Target, an archaeal antitoxin SocA-like Panacea domain-containing protein: MYEKDIVAYLLRECGGLHPFHISRIVALLDMKYLEEKGKKLTEVDYQKTPYGFYSNKIPEILNELPVEKVEEEGYKYLKLKDDANLKIELPKEIEEKINELLDEICELSDEELNKRIIQSKYYQML

Starting binder, a 114-residue nanobody: QVQLVESGGGLVQVGGSLRLSCVVSGSVFRLIIMGWYRQAPGKRREMVADIIGDVLILYAGSVKGRFTISRDNAKKTSYLQMNNVKPEDTGVYYCRLELGRDYWGQGTQVTVSS

This is the structural model for those sequences.
């Protein structure tokens, strides 16, 4: 429902993210909603993989956003174009929950985020 | 055990076309991110194109409109169609597969002559 606005918000607040990192943050947000409210926030589907999980939905969402690739010193990430006139519309409750999550995870590596997801009860149900 | 093998390189005249292929062999659960990179002598390797999932495609500005990346998931193959080639397209072209680990091919030489 809000998937596009959520991903845009993440890119704006974080300044740029690798697609795998975006997927992990969205998954963590869904897990928090599932634990606290009994259902996921998004309709993003996740599939187990040997290295964690995967979702086709995240690349589809990114394809609808004004993103550009940045590659620095052997790593790559996507960011919103500097001149994008993107209007992000999220309910205040959702924005606040995302900000709480970002504060909690802002120092975690992609590997630490992946570990958190793999150890969750939600991942076990996949 | 995963191997990437590029093919299709060679000599091509300025303005011509060339199609590169990259076949992935071994136990691979899904082609999540496939990419093409190139390196000219004495220069750093640079990204040419990425295809992420089946939908998100990103190109380097220098090739946009001239090159097209695609893939065939059933054949575990990525393609780079190079049209209207220029001398600056000369270099070794490598394919890359990202699954949470990175896999690289050994490269195929493309030489653009006038």
């Amino acid at each position: 429902m809000y998937e596009k606005d959520i991903v845009a918000y993440l890119l704006r607040e974080c300044g740029g993210l690798h697609p795998f990192h975006i997927s992990r943050i969205v998954a963590l947000l869904d897990m928090k909603y599932l634990e606290e409210k009994g259902k996921k926030l998004t309709e993003v589907d996740y599939q187990k993989t040997p290295y964690g999980f995967y979702s086709n939905k995240i690349p589809e969402i990114l394809n609808e956003l004004p993103v550009e690739k940045v590659e620095e010193e052997g790593y790559k990430y996507l960011k919103l174009k500097d001149d994008a006139n993107l209007k992000i519309e999220l309910p205040k409750e959702i924005e606040e929950k995302i900000n709480e999550l970002l504060d909690e995870i802002c120092e975690l590596s992609d590997e630490e985020l992946n570990k958190r997801i793999i150890q969750s009860k939600y991942y076990q149900m996949l | 055990q995963v191997q990437l093998v590029e093919s299709g390189g060679g000599l091509v005249q300025v303005g011509g076309s060339l199609r590169l292929s990259c076949v992935v062999s071994g136990s691979v659960f899904r082609l999540i991110i496939m990419g093409w990179y190139r390196q000219a002598p004495g220069k750093r390797r640079e990204m040419v194109a990425d295809i992420i999932g089946d939908v998100l495609i990103l190109y380097a500005g220098s090739v946009k409109g001239r090159f097209t990346i695609s893939r065939d998931n059933a054949k575990k193959t990525s393609y780079l169609q190079m049209n209207n080639v220029k001398p600056e397209d000369t270099g070794v072209y490598y394919c890359r597969l990202e699954l949470g680990r990175d896999y690289w091919g050994q490269g195929t030489q493309v030489t653009v002559s006038s």

The nanobody covers a site that includes the target's Phe20, Tyr51 and Tyr54, a helical stretch from Pro59 to Asn63, and two lysines on strands, Lys69 and Lys76. Residues are numbered sequentially along each chain, not by an antibody scheme. All structures and outcomes here come from computation rather than measurement. Each design changes the working design, the best so far, and is compared with it.

The first design combines L99F and G100R in CDR3, where Leu99 rests against the target's Tyr51 and Gly100 only grazes its Phe20. The pair is predicted to be unfavorable for binding. No reliable bound structure emerges, so the extra bulk and the new charge cannot be judged separately. The starting sequence remains the working design.

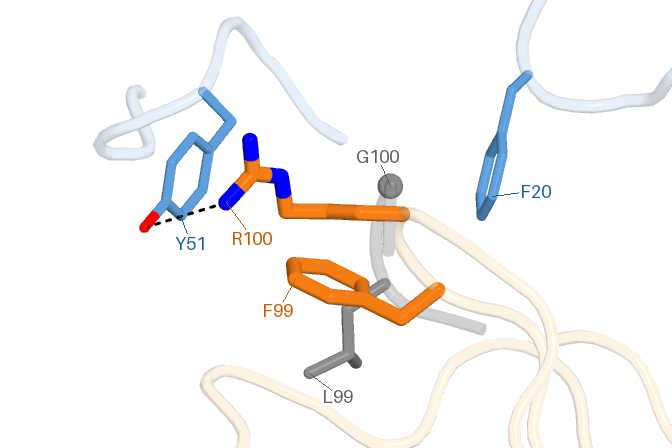
L99F and G100R near the target's Phe20 and Tyr51, with old side chains in gray, new ones in orange and target residues in blue. Each close-up shows one of several predicted models, with close polar atoms joined by dashes; a bond that most other predictions lack is treated as absent in the text.

R101P replaces a CDR3 arginine that lies against the target's Tyr51. In this variant, the modelled interaction with the target is strengthened. Pro101 keeps the contact, so the gain may come from stiffening the loop, or from shedding a positive charge on a loop that also faces the target's Lys76. R101P enters the working design.

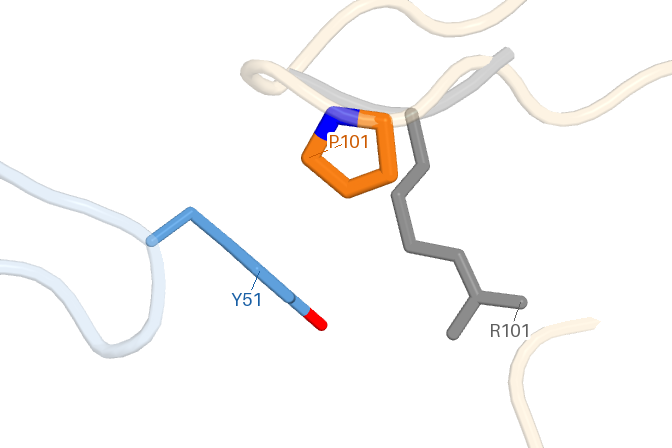
R101P beside the target's Tyr51.

L58F changes a CDR2 leucine that hardly reaches the target's Lys69 and Leu78. With it in place, the binder is expected to bind better. Phe58 lies across the target's Val67, Glu68, Lys69 and Leu78, suggesting that the broad ring fills space that leucine leaves open over these strands. The binder's Tyr37 also gains a hydrogen bond to the target's Glu71, and its Val55 trades contact with Pro59 for Asn63. L58F is carried forward.

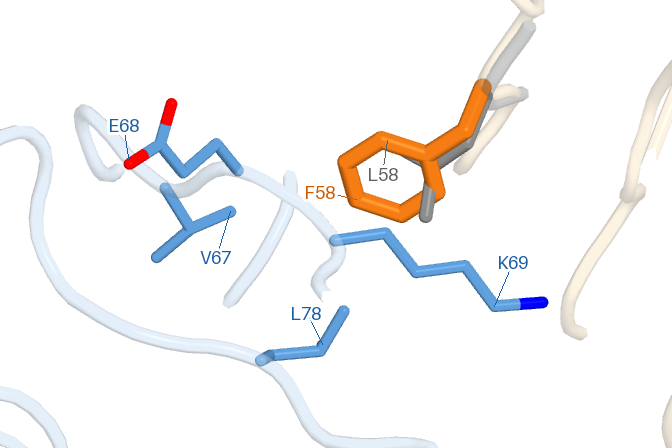
L58F with the target's Val67, Glu68, Lys69 and Leu78.

L56I swaps in an isomer of the CDR2 leucine that nestles against the target's Leu62 and Asn63. The predicted effect on binding is strongly unfavorable. The complex can no longer be modelled with confidence. Isoleucine is just as large and greasy but branches closer to the backbone, so shape probably matters against this helix. Leu56 stays.

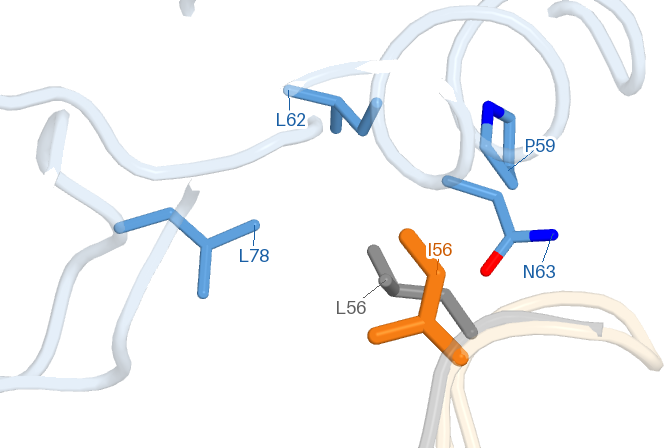
L56I with the target's Pro59, Leu62, Asn63 and Leu78.

Y103R replaces the CDR3 tyrosine that forms a hydrogen bond with the target's Tyr51. The change is computed to be unfavorable for binding. Arg103 only brushes Tyr51, though the contacts do not show whether the cost lies in the lost bond or in the added positive charge. The working design keeps Tyr103.

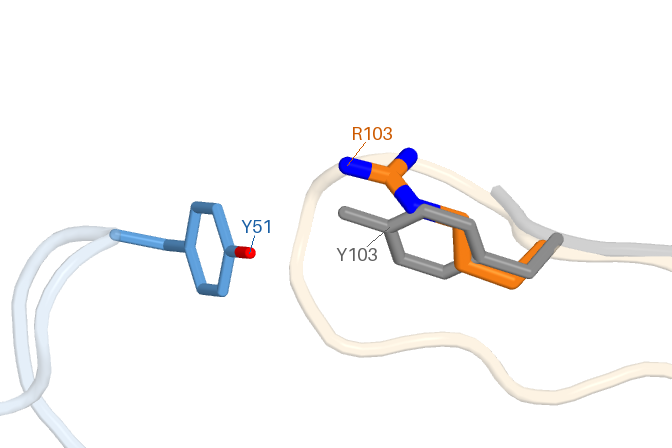
Y103R beside the target's Tyr51.

L99W returns to the binder's leucine that rests on the target's Tyr51. In this variant, the predicted interaction is weakened. Trp99 touches both Pro50 and Tyr51, but the binder's Phe29 leaves Pro50 for Gln47 and Tyr54, and its Tyr103 loses the bond to Tyr51. The binder's Arg30 gains a hydrogen bond to the target's Tyr54. The large ring seems to displace its neighbors, so new contacts come at the expense of existing ones. Leu99 is retained.

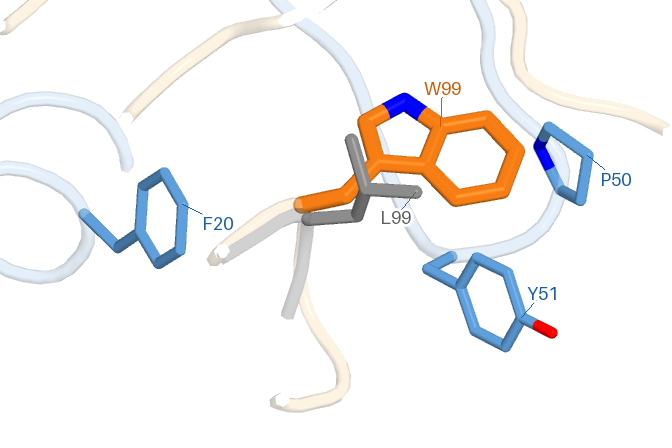
L99W with the target's Phe20, Pro50 and Tyr51.

G53S and L56M come together in CDR2, where Gly53 skims the target's Tyr54 and Pro59, and Leu56 sits against its Leu62 and Asn63. With both in place, the binder is expected to bind much worse. No dependable binding arrangement is found. Serine may crowd the loop, or flexible methionine may fit the helix less well than leucine, but neither is tested alone. Both are dropped.

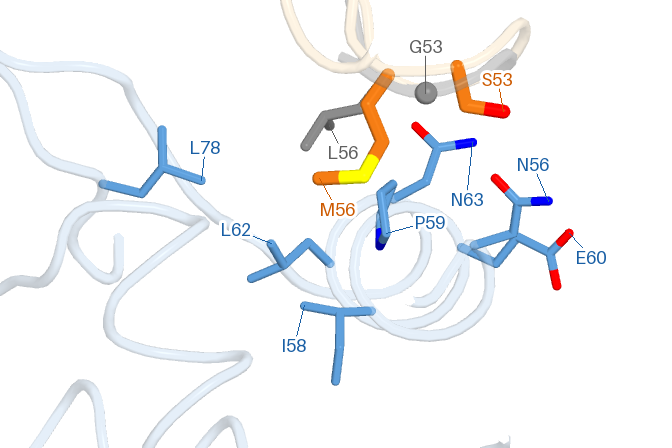
G53S and L56M laid onto the earlier design's pose, near the target's Asn56, Pro59, Leu62 and Asn63.

F29R alters the CDR1 phenylalanine that covers the target's Thr49, Pro50 and Tyr51. Its computed effect on binding is strongly unfavorable. Arg29 makes no lasting contact with the target. Proline and tyrosine rings offer good surfaces for an aromatic partner, and a flexible, charged side chain probably prefers the surrounding water. Phe29 stays.

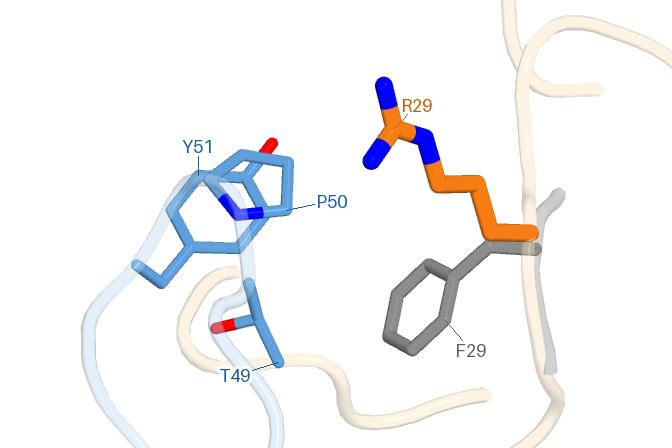
F29R with the target's Thr49, Pro50 and Tyr51.

The next design pairs I33T with F58V. Ile33, in CDR1, leans on the target's Phe20, while Phe58 spans the target's Val67, Glu68, Lys69 and Leu78. The pair is predicted to be very unfavorable for binding. The model yields no trustworthy complex. Both changes remove hydrophobic surface from existing contacts, a likely explanation, although their shares are unknown. Neither is kept.

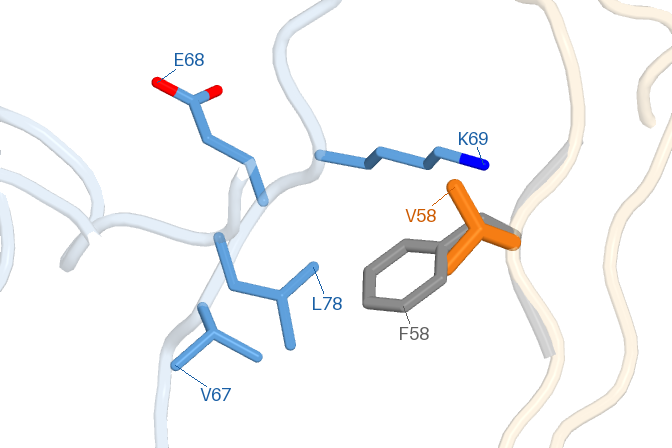
F58V laid onto the earlier design's pose, with the target's Val67, Glu68, Lys69 and Leu78.

R96L and D102E both fall in CDR3. Arg96 holds its positive charge close to the target's Lys76, and Asp102 has no consistent contact with the target. In this variant, the modelled interaction is strengthened. Neutral Leu96 makes only slight contact with Lys76, while Glu102, one carbon longer than aspartate, forms a salt bridge with it. Removing a repulsion and adding an attraction could both help. The two changes join the working design together.

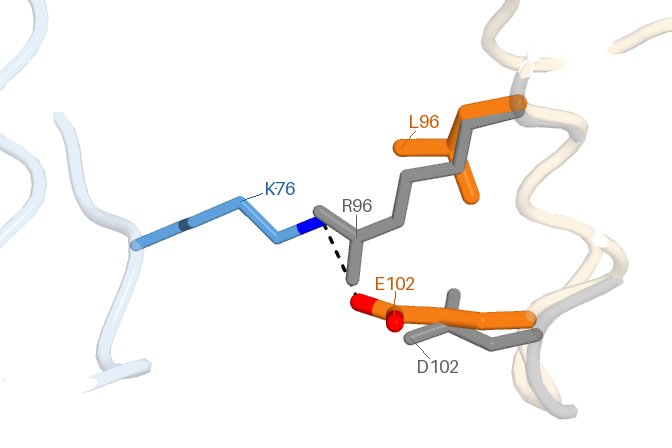
R96L and D102E around the target's Lys76.

E102Q takes the glutamate now paired with the target's Lys76 and removes its charge while keeping its size. With this change, the binder is expected to bind worse. Gln102 scarcely meets the lysine, and a new hydrogen bond from the binder's Tyr37 to Lys76 does not make up the difference. This suggests that the charge of Glu102 matters in itself, although it leaves the contribution of R96L open. Glu102 remains.

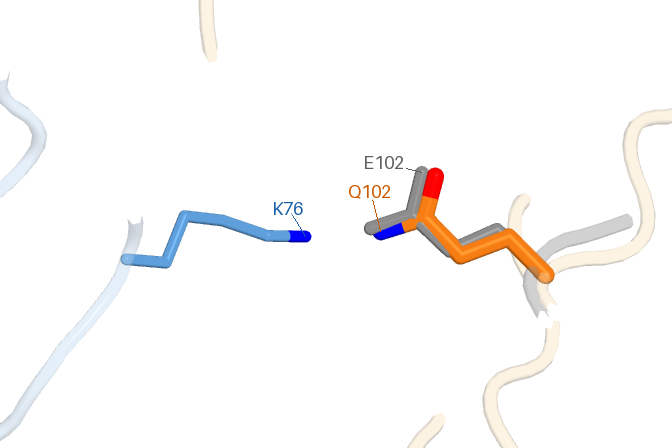
E102Q beside the target's Lys76.

G53A and P101H change two loops at once. Gly53 lightly touches the target's Tyr54 and Pro59, and Pro101 lies on its Tyr51. The predicted effect on binding is strongly unfavorable. Ala53 settles against Pro59, but His101 holds no stable contact. The binder's Met47, Val55 and Phe58 lose the target's Lys69, Asn63 and Val67, respectively, while its Tyr37 gains a bond to Lys76. The added methyl may nudge CDR2 out of place, or CDR3 may suffer without its proline. The working design takes neither change.

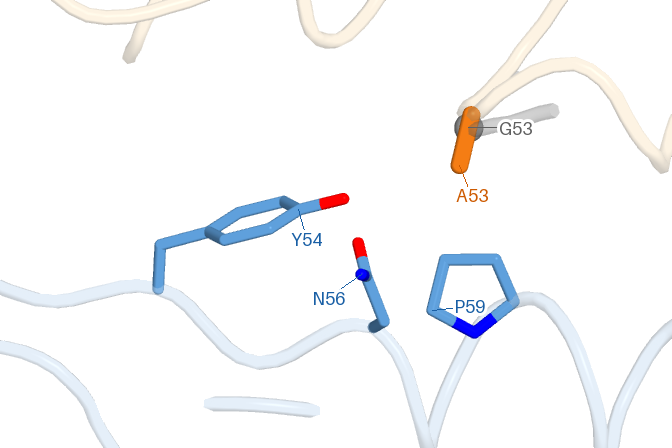
G53A with the target's Tyr54, Asn56 and Pro59.

G53M is combined with E98Y. Gly53 is again only in passing contact with the target's Tyr54 and Pro59, whereas Glu98, in CDR3, forms a hydrogen bond with His18, lies against Phe20 and makes a salt bridge with Lys76. The pair is computed to be highly unfavorable for binding. No convincing complex results. Tyrosine cannot supply the salt bridge, and methionine adds considerable bulk in place of glycine, so either could be responsible. Both are set aside.

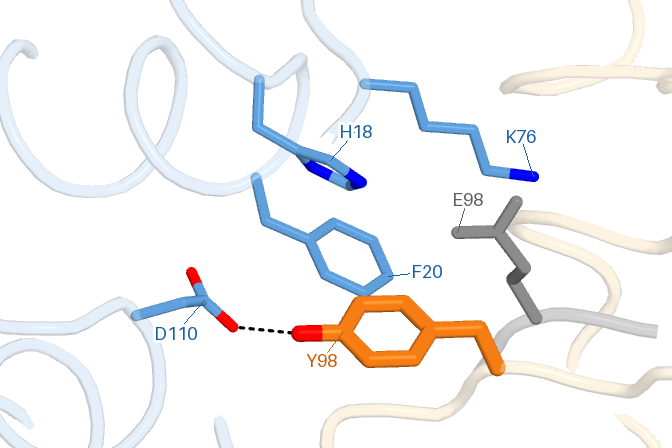
E98Y with the target's His18, Phe20, Lys76 and Asp110.

R30H and Y103E replace two hydrogen-bonding residues. In the working design, Arg30 of CDR1 bonds to the target's Gln47 and lies along its Tyr54, while Tyr103 bonds to its Tyr51. In this variant, the predicted interaction is roughly preserved. Neither His30 nor Glu103 stays in touch with the target, though the binder's Tyr37 gains a hydrogen bond to Lys76. The lost contacts may be dispensable, or offset by that bond and a more negative binder. The cost of Y103R may therefore owe something to its charge. With no clear gain, the working design stands.

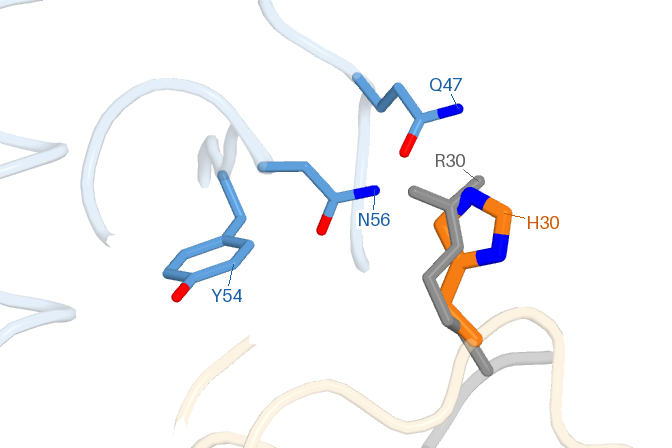
R30H with the target's Gln47, Tyr54 and Asn56.

L56V shortens the binder's leucine that now touches the target's Pro59, Leu62 and Asn63. With it in place, the binder is expected to bind far worse. Val56 only just reaches Asn63, and the nanobody shifts on the target, its Phe29 losing Pro50 and its Tyr37 losing Glu71. Valine, like isoleucine, branches near the backbone, and the results together suggest that leucine's reach and shape help seat the whole binder. Leu56 is retained.

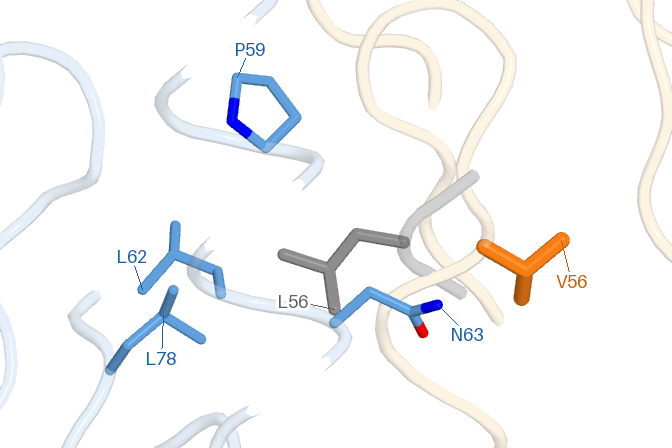
L56V with the target's Pro59, Leu62, Asn63 and Leu78.

G100I adds a branched side chain at the CDR3 glycine that grazes the target's Phe20. The modelled effect on binding is strongly unfavorable. Ile100 meets the target's Asp110, a poor partner for a hydrocarbon. The binder's Ile33 gains contact with Pro19, but its Pro101 loses Tyr51 and its Met47 loses Lys69. The loop may need glycine's small size or backbone freedom, which would also fit the earlier design containing G100R. Gly100 stays.

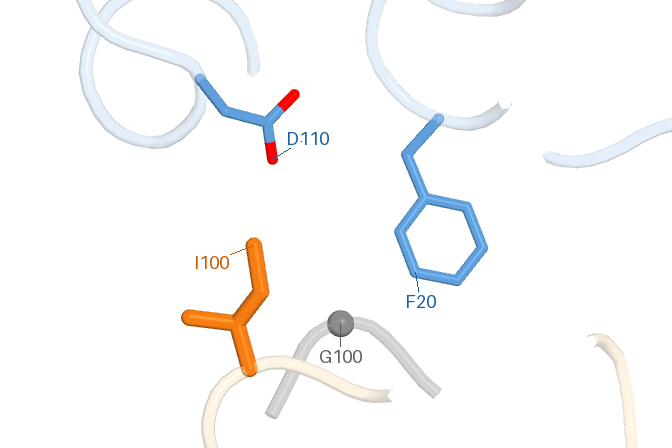
G100I with the target's Phe20 and Asp110.

I33F and I52L exchange two hydrophobic residues, with Ile33 resting on the target's Phe20 and Ile52, in CDR2, on its Pro19 and Pro59. The pair is predicted to be very unfavorable for binding. Phe33 keeps Phe20 and adds His18, while Leu52 touches the same prolines as before, so the contacts do not explain the drop. A poorer fit at either position is possible. Neither change is adopted.

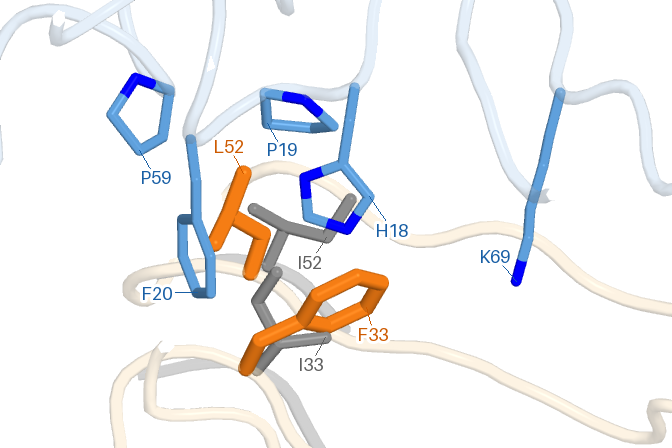
I33F and I52L with the target's His18, Pro19, Phe20, Pro59 and Lys69.

The best design overall carries L58F, R96L, R101P and D102E. It is predicted to bind far better than the starting nanobody, and its interface is modelled with confidence.

Final sequence: QVQLVESGGGLVQVGGSLRLSCVVSGSVFRLIIMGWYRQAPGKRREMVADIIGDVLIFYAGSVKGRFTISRDNAKKTSYLQMNNVKPEDTGVYYCLLELGPEYWGQGTQVTVSS

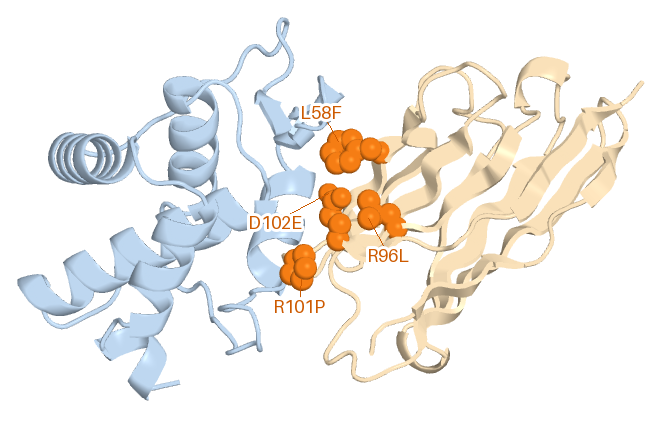
The whole final complex, with the target in pale blue, the binder in pale orange and the side chains that differ from the start as orange spheres.

Against this target, the predictions favor hydrophobic side chains matched closely to each patch. These are phenylalanine at binder position 29 over the target's Thr49 to Tyr51, leucine at 56 against Pro59, Leu62 and Asn63, and phenylalanine at 58 across Val67 to Lys69 and Leu78. The target's Tyr51 suits the binder's compact Leu99 and Pro101. The binder's Ile33 and Ile52, by the target's Phe20, Pro19 and Pro59, are best kept, though they are tested only in paired changes.

The predictions also favor acidic partners for the target's lysines. In the final model, the binder's Glu98 and Glu102 pair with Lys76, with neutral Leu96 nearby, and its Asp50 pairs with Lys69. The hydrogen bonds from the binder's Arg30 and Tyr103 appear more negotiable.

The changes to avoid, by these predictions, are arginine at binder position 29 or 103, a side chain branched near the backbone at 56, a large ring at 99, and loss of the charge at 102. Glycine is the safest choice at 100 and probably at 53, where every replacement comes with a second change.